User: A tryptophan sits among the helical residues of this site on the target, the gamma-butyrobetaine hydroxylase-like N-terminal domain-containing protein from Pentapetalae. The binder is a two-helix minibinder.

Target: MSEFLRIHSPAVDAKVRSIAGEKVISGRRHVGIMSAEPVGNYGVRIVFDDLHNTGIYSWDYLYHLGSNKFSLMRNYIKTLNKYGLKRDPPRRK

Starting binder: DNEEIAEVKQDIKDFYIIASVSRNFLRESSPSKRTRKTVKKVAKIYGMLLSMALELLEELEKQNQ

In silico complex, binder last:
Amino acid sequence: MSEFLRIHSPAVDAKVRSIAGEKVISGRRHVGIMSAEPVGNYGVRIVFDDLHNTGIYSWDYLYHLGSNKFSLMRNYIKTLNKYGLKRDPPRRK
Amino acid sequence: DNEEIAEVKQDIKDFYIIASVSRNFLRESSPSKRTRKTVKKVAKIYGMLLSMALELLEELEKQNQ
Repeated sequence: MSEFLRIHSPAVDAKVRSIAGEKVISGRRHVGIMSAEPVGNYGVRIVFDDLHNTGIYSWDYLYHLGSNKFSLMRNYIKTLNKYGLKRDPPRRK
Repeated sequence: DNEEIAEVKQDIKDFYIIASVSRNFLRESSPSKRTRKTVKKVAKIYGMLLSMALELLEELEKQNQ
């Protein structure tokens, strides 16, 4: 789930790759949520343990993500496979 | 396997966090009628995801015995 929320963060991340006009985030399989705090009545700010802390998820967006979790995750995995990317972080050894 | 179990345990924590922040918001805030309806649906869907993850964890731990 944290991977799922992290890859769909509404905030632009400097480490996001753009491939063929698609923004693809990979290597986040093991990311976790550090905290989630409401932002007024708009939504929730989610802080991840990879130090991504700029994502504010509207309540509508959270509902969309939760309701479509399986199809969105299936499509994400297809996109990773299309570009030869991995959910797992790169192995160094 | 232990990696899969660890991943499911993390999902349980994360679903719980989102469901909990949603329920706390409903208790502590006075949002518009539309926003309240949406937040109730968020709490429900993430609560359902939590229940599914708990069931999966139980099954995985049985197989790992």

How should I read the comparisons?

Expert: Every structure and binding effect here is computed, not measured. Each mutant is built on, and compared with, the best design so far: the incumbent. Mutations are always in the binder, and the residues they touch are the target's.

User: Take S to A at position 22, which grazes target W59, and I to V at 45, which lies against Y63, G66 and S67. Is that neutral?

Expert: Yes, predicted binding is about the same. A22 settles against W59 while V45 loses S67, and binder E7 loses its salt bridge to R87. The starting design stays.

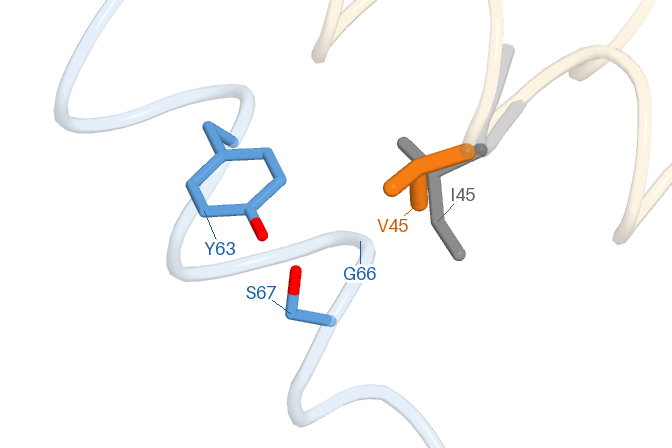
I to V at 45 by target Y63, G66 and S67, with the old side chain gray, the new orange and the target blue. These views use one predicted model apiece and draw its polar contacts as dashes; some don't hold up in repeat predictions, and the text doesn't count them.

User: Do E to P at 7, F to N at 15 and K to R at 41 compromise binding? E7 pairs with target R29 and R87, F15 touches K69, and K41 touches Y63.

Expert: No, the prediction improves, making this the incumbent. P7 has no lasting contact, N15 brushes M1, and R41 keeps Y63. Those salt bridges appear dispensable, but the contacts don't explain the gain.

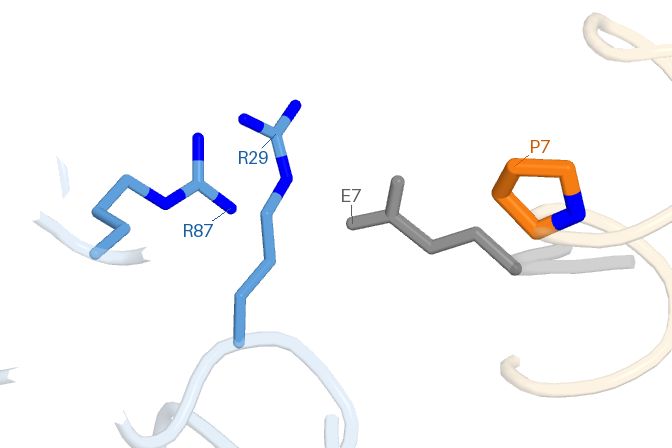
E to P at 7, with target R29 and R87.

User: Which way does binding move with I to M at 18, which rests on target L5, and S to A at 22, beside W59?

Expert: It is predicted to stay flat. M18 reaches I46 and L62 as well as L5, and A22 meets W59, yet the incumbent stands.

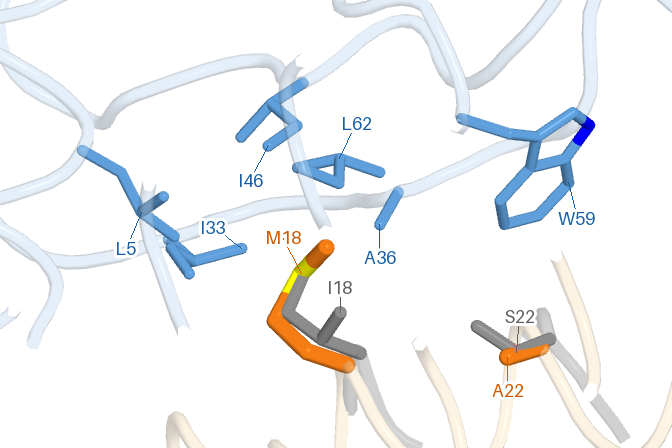
I to M at 18 and S to A at 22, with target L5, I46, W59 and L62.

User: Does the target get a stronger partner from N to Q at 15, I to F at 17 and V to W at 42? N15 brushes M1, I17 touches I33, and V42 nestles among W59, L62 and Y63.

Expert: No, a far weaker one in prediction, with no reliable binding arrangement. Tryptophan may overfill the valine's space, though the other mutations could contribute.

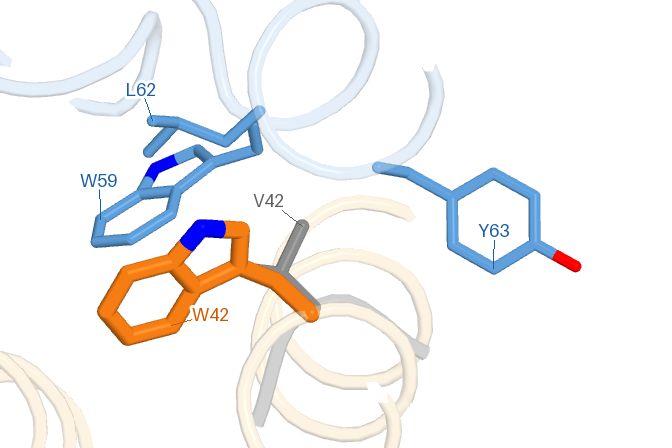
V to W at 42, with target W59, L62 and Y63.

User: Is binding enhanced by S to K at 30, a loop residue skimming target N41, and K to A at 44, which has no steady partner?

Expert: No, computed binding is essentially unaltered, so neither is kept. Both positions remain peripheral, which probably explains it.

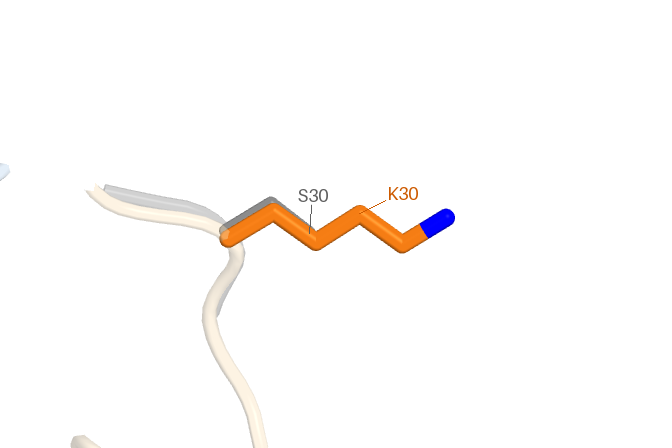
S to K at 30, with no target residue close enough to draw.

User: What happens with D to P at 14, T to V at 35 and L to S at 49? D14 touches target M1 and I33 and hydrogen-bonds to S2; T35 grazes N41 and W59; L49 covers G66 and F70.

Expert: Predicted binding falls sharply, and the placement becomes uncertain. Proline could disrupt the helix and forfeit those hydrogen bonds, while serine offers little hydrophobic cover.

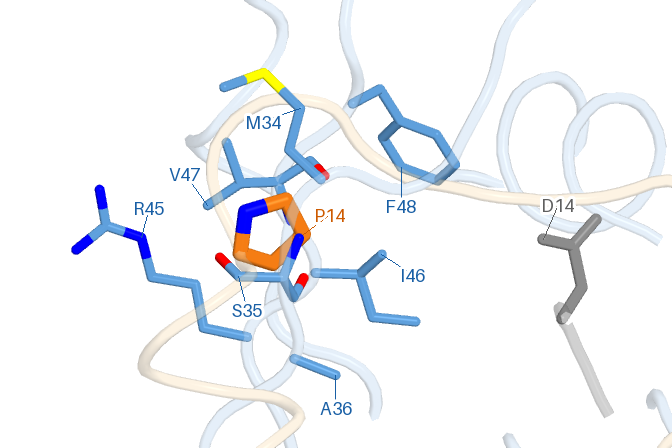
D to P at 14, overlaid on the earlier pose, with target M34, S35 and A36.

User: Are D to E at 11, T to V at 35 and Y to S at 46 neutral? D11 bonds to target M1's backbone and K69, and T35 skims N41 and W59. Y46 touches M1, L62 and G66, hydrogen-bonding to the latter two backbones.

Expert: No, they are predicted to be detrimental. E11 and V35 preserve their contacts, but S46 loses hold entirely. The missing tyrosine is the likeliest cause, since serine cannot reach as far.

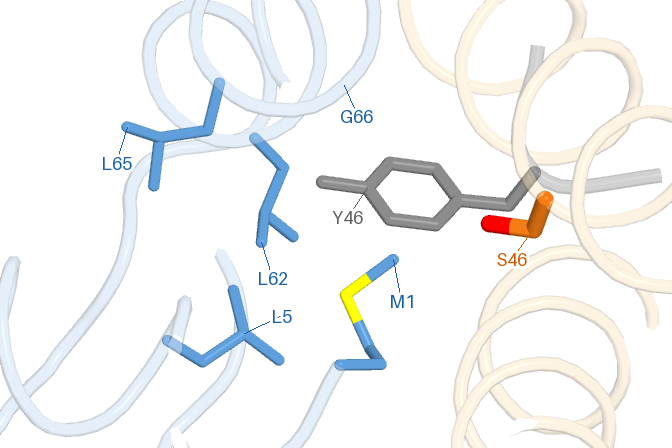
Y to S at 46, with target M1, L62 and G66.

User: Do D to H at 14, Y to S at 46 and L to K at 49 compromise binding? The originals engage target S2, L62 and F70, respectively.

Expert: Yes, severely in the model, which finds no convincing complex. Beyond the tyrosine loss, histidine may not replace aspartate's hydrogen bonds, and lysine brings charge to a hydrophobic contact.

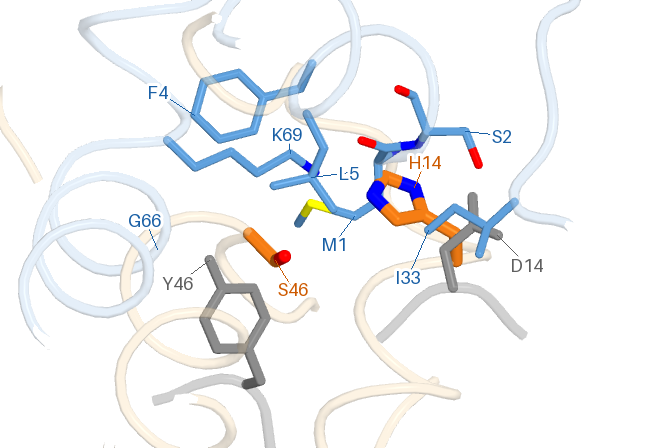
D to H at 14 and Y to S at 46, overlaid on the earlier pose, with target M1, S2 and G66.

User: Where does binding go with S to E at 22, F to L at 25 and T to I at 38? All border target W59; F25 also touches P38 and N41, and T38 touches D60.

Expert: Steeply downward, by prediction, without a dependable pose. Added charge and altered shapes around W59 may be responsible, but their effects cannot be separated.

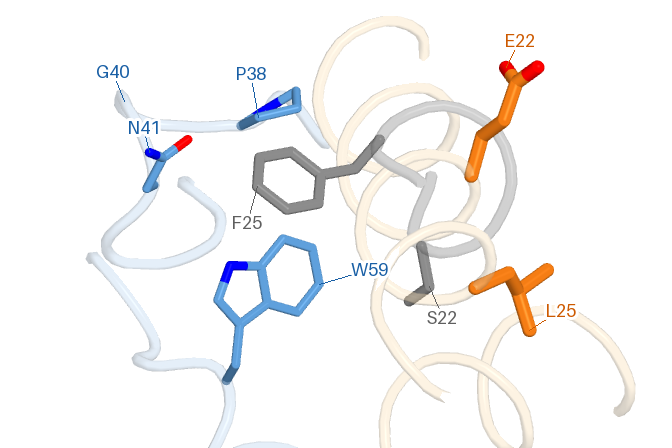
F to L at 25 and S to E at 22, overlaid on the earlier pose, with target P38, N41 and W59.

User: Do P to Y at 31, barely reaching target N41, and V to E at 39, resting on W59, make a stronger partner?

Expert: No, the expected binding is much weaker, and docking is uncertain. Burying glutamate against tryptophan is probably costly, and losing proline may also reshape the loop.

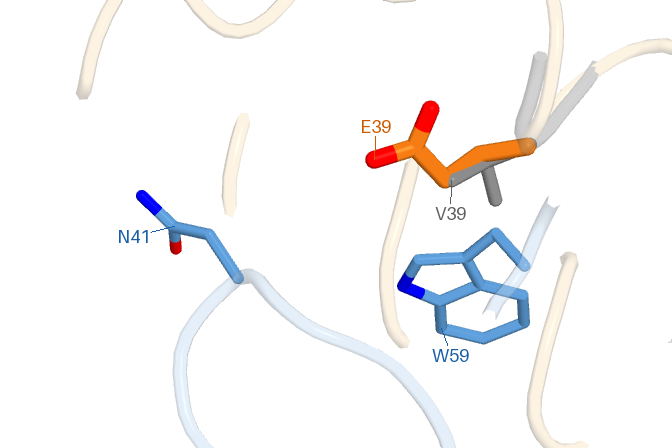
V to E at 39, with target N41 and W59.

User: Is binding enhanced by R to V at 41, V to F at 42 and Y to L at 46? R41 leans on target Y63, V42 on W59, L62 and Y63, and Y46 bonds to the backbone at L62 and G66.

Expert: No, it is predicted to be greatly diminished, with no trustworthy arrangement. Leucine lacks tyrosine's hydroxyl, and phenylalanine may crowd position 42.

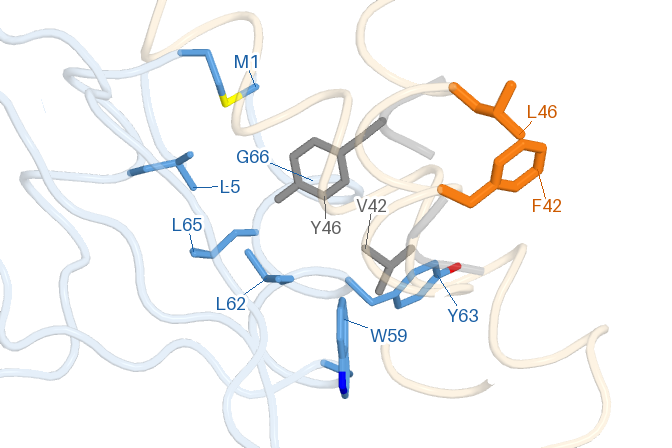
Y to L at 46 and V to F at 42, overlaid on the earlier pose, with target W59, L62, Y63 and G66.

User: Suppose I introduce S to T at 22, V to F at 42 and L to M at 49. S22 grazes target W59, V42 sits between W59, L62 and Y63, and L49 covers G66 and F70.

Expert: Modelled binding decreases greatly. T22 meets W59 and F42 keeps the valine's neighbors, but M49 shifts to M1. Binder D11 loses K69, and D14 loses S2's backbone. The bulky ring plausibly pushes the binder out of position.

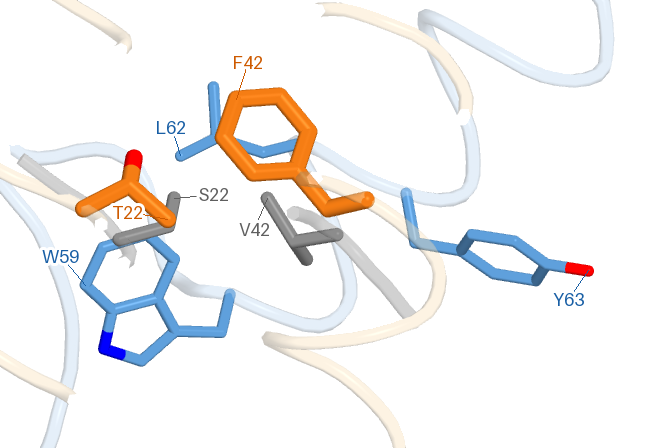
V to F at 42 and S to T at 22, with target W59, L62 and Y63.

User: Are S to N at 29, which skims target N41, and R to Q at 41, against Y63, neutral?

Expert: Yes, neutral in prediction, so the incumbent remains. N29 has no stable contact and Q41 retains Y63, suggesting that position 41 needs no positive charge.

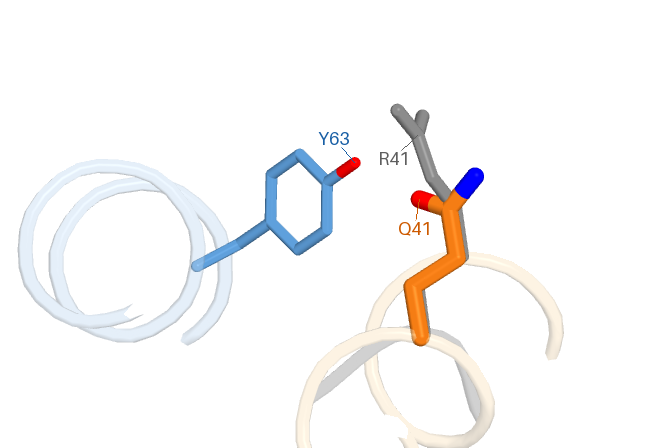
R to Q at 41, with target Y63.

User: Do I to L at 17, touching target I33, and E to A at 58, touching nothing steadily, compromise binding?

Expert: No, they are a predicted improvement, and both enter the incumbent. L17 switches to A36, while A58 stays off the interface. Leucine may fit better, or both may favor helix formation; neither is tested alone.

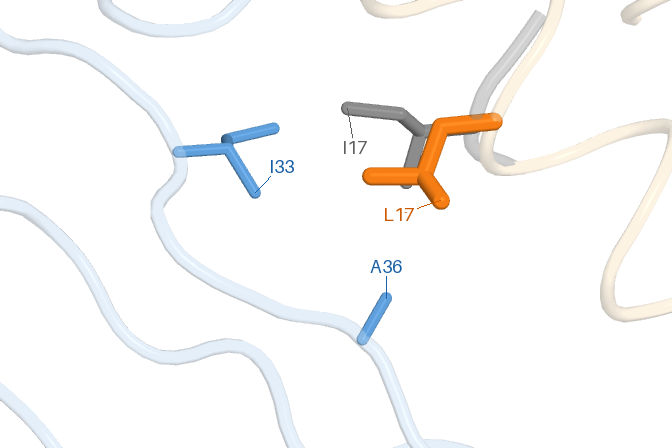
I to L at 17, with target I33 and A36.

User: Which direction does binding take with I to M at 18, on target L5, and M to R at 48, without a regular partner?

Expert: Nowhere, according to the prediction, so neither is adopted. M18 again adds I46 and L62, and R48 remains unengaged. More contact need not mean better fit.

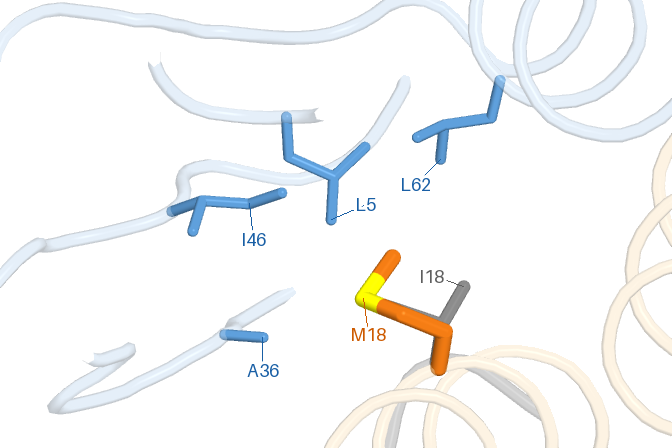
I to M at 18, with target L5, I46 and L62.

User: Would N to L at 2, N to F at 15 and R to K at 41 give a stronger partner? N2 has no steady contact, N15 now rests on target M1, and R41 on Y63.

Expert: No, a weaker one is predicted. L2 stays free, F15 returns to K69, and K41 keeps Y63. Since glutamine is tolerated at 41, losing N15 may matter most, though it is never isolated.

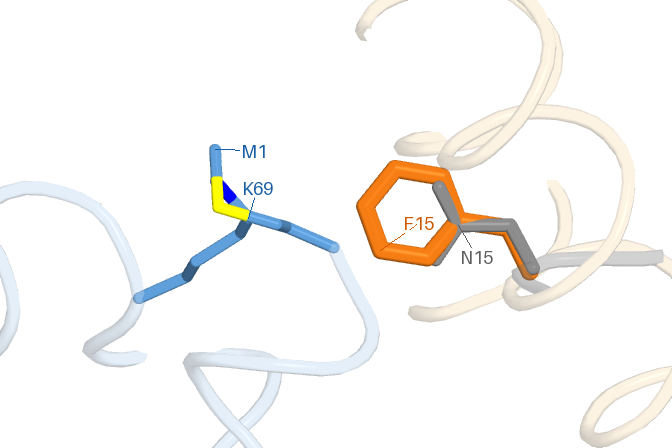
N to F at 15, with target M1 and K69.

User: Is binding enhanced by L to M at 17, on target A36, and V to F at 21, on A36, P38 and V44?

Expert: No, computed binding is diminished. M17 moves to I33, and F21 adds E37 and W59, while binder F25 loses P38 and N15 loses M1. The larger ring may displace its neighbors.

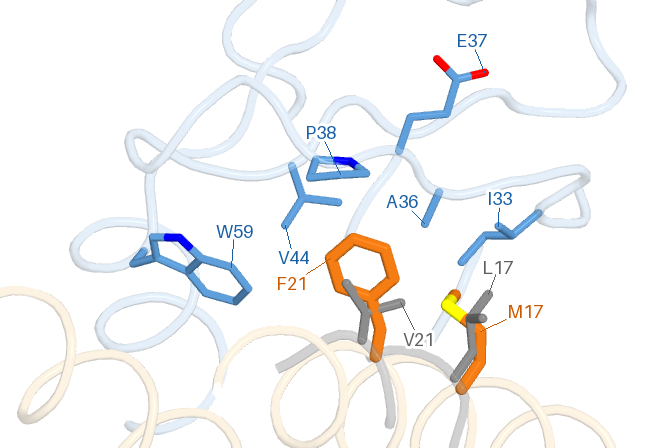
V to F at 21 and L to M at 17, with target I33, A36, P38 and W59.

User: What happens with D to N at 14, I to A at 18 and F to W at 25? D14 bonds to target S2's side chain and backbone, I18 touches L5, and F25 touches P38, N41 and W59.

Expert: Predicted binding drops heavily. N14 loses the backbone bond and A18 loses L5. W25 keeps its neighbors and adds a hydrogen bond to G40's backbone, apparently too little to compensate.

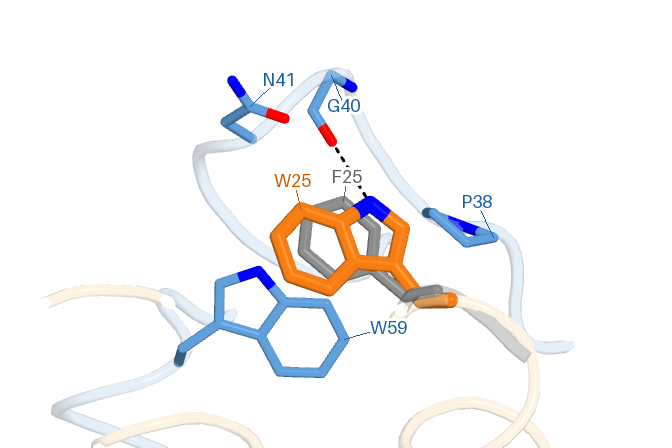
F to W at 25, with target P38, G40, N41 and W59.

User: Which design comes out best, and what does this target want?

Expert: The best carries P7, N15, L17, R41 and A58, and its predicted binding is far better than the starting design's, with a confidently modelled interface.

Final binder: DNEEIAPVKQDIKDNYLIASVSRNFLRESSPSKRTRKTVKRVAKIYGMLLSMALELLAELEKQNQ

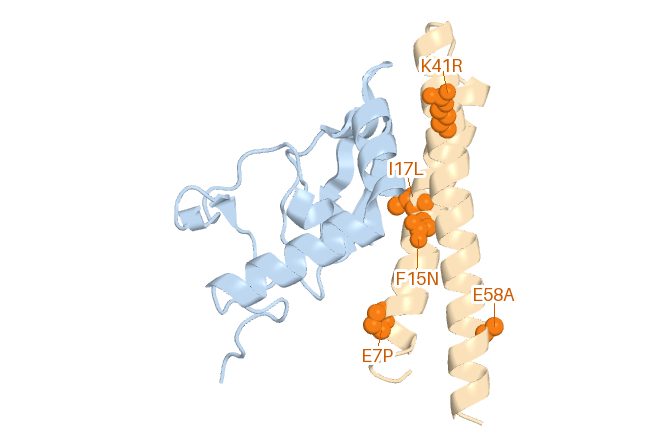
The final complex, with the target pale blue, the binder pale orange and changed side chains as orange spheres.

Since the mutations come in groups, each preference is an inference. The predictions favor surrounding target W59 with the binder's aromatic F25, small T38 and compact, nonpolar V39 and V42. On the first helix, they favor V21 against target P38, L17 against A36, a sizeable hydrophobic residue at 18 against L5, and polar N15 beside M1.

They also favor keeping binder D14 for its hydrogen bonds to target S2, Y46 for those to the L62 and G66 backbones, and L49 against F70. Binder D11 and R34 supply salt bridges to target K69 and D60. They disfavor aromatic bulk at binder positions 21 and 42, charge at 39 or 49, proline at 14, and stripping down the side chains at 18 or 46.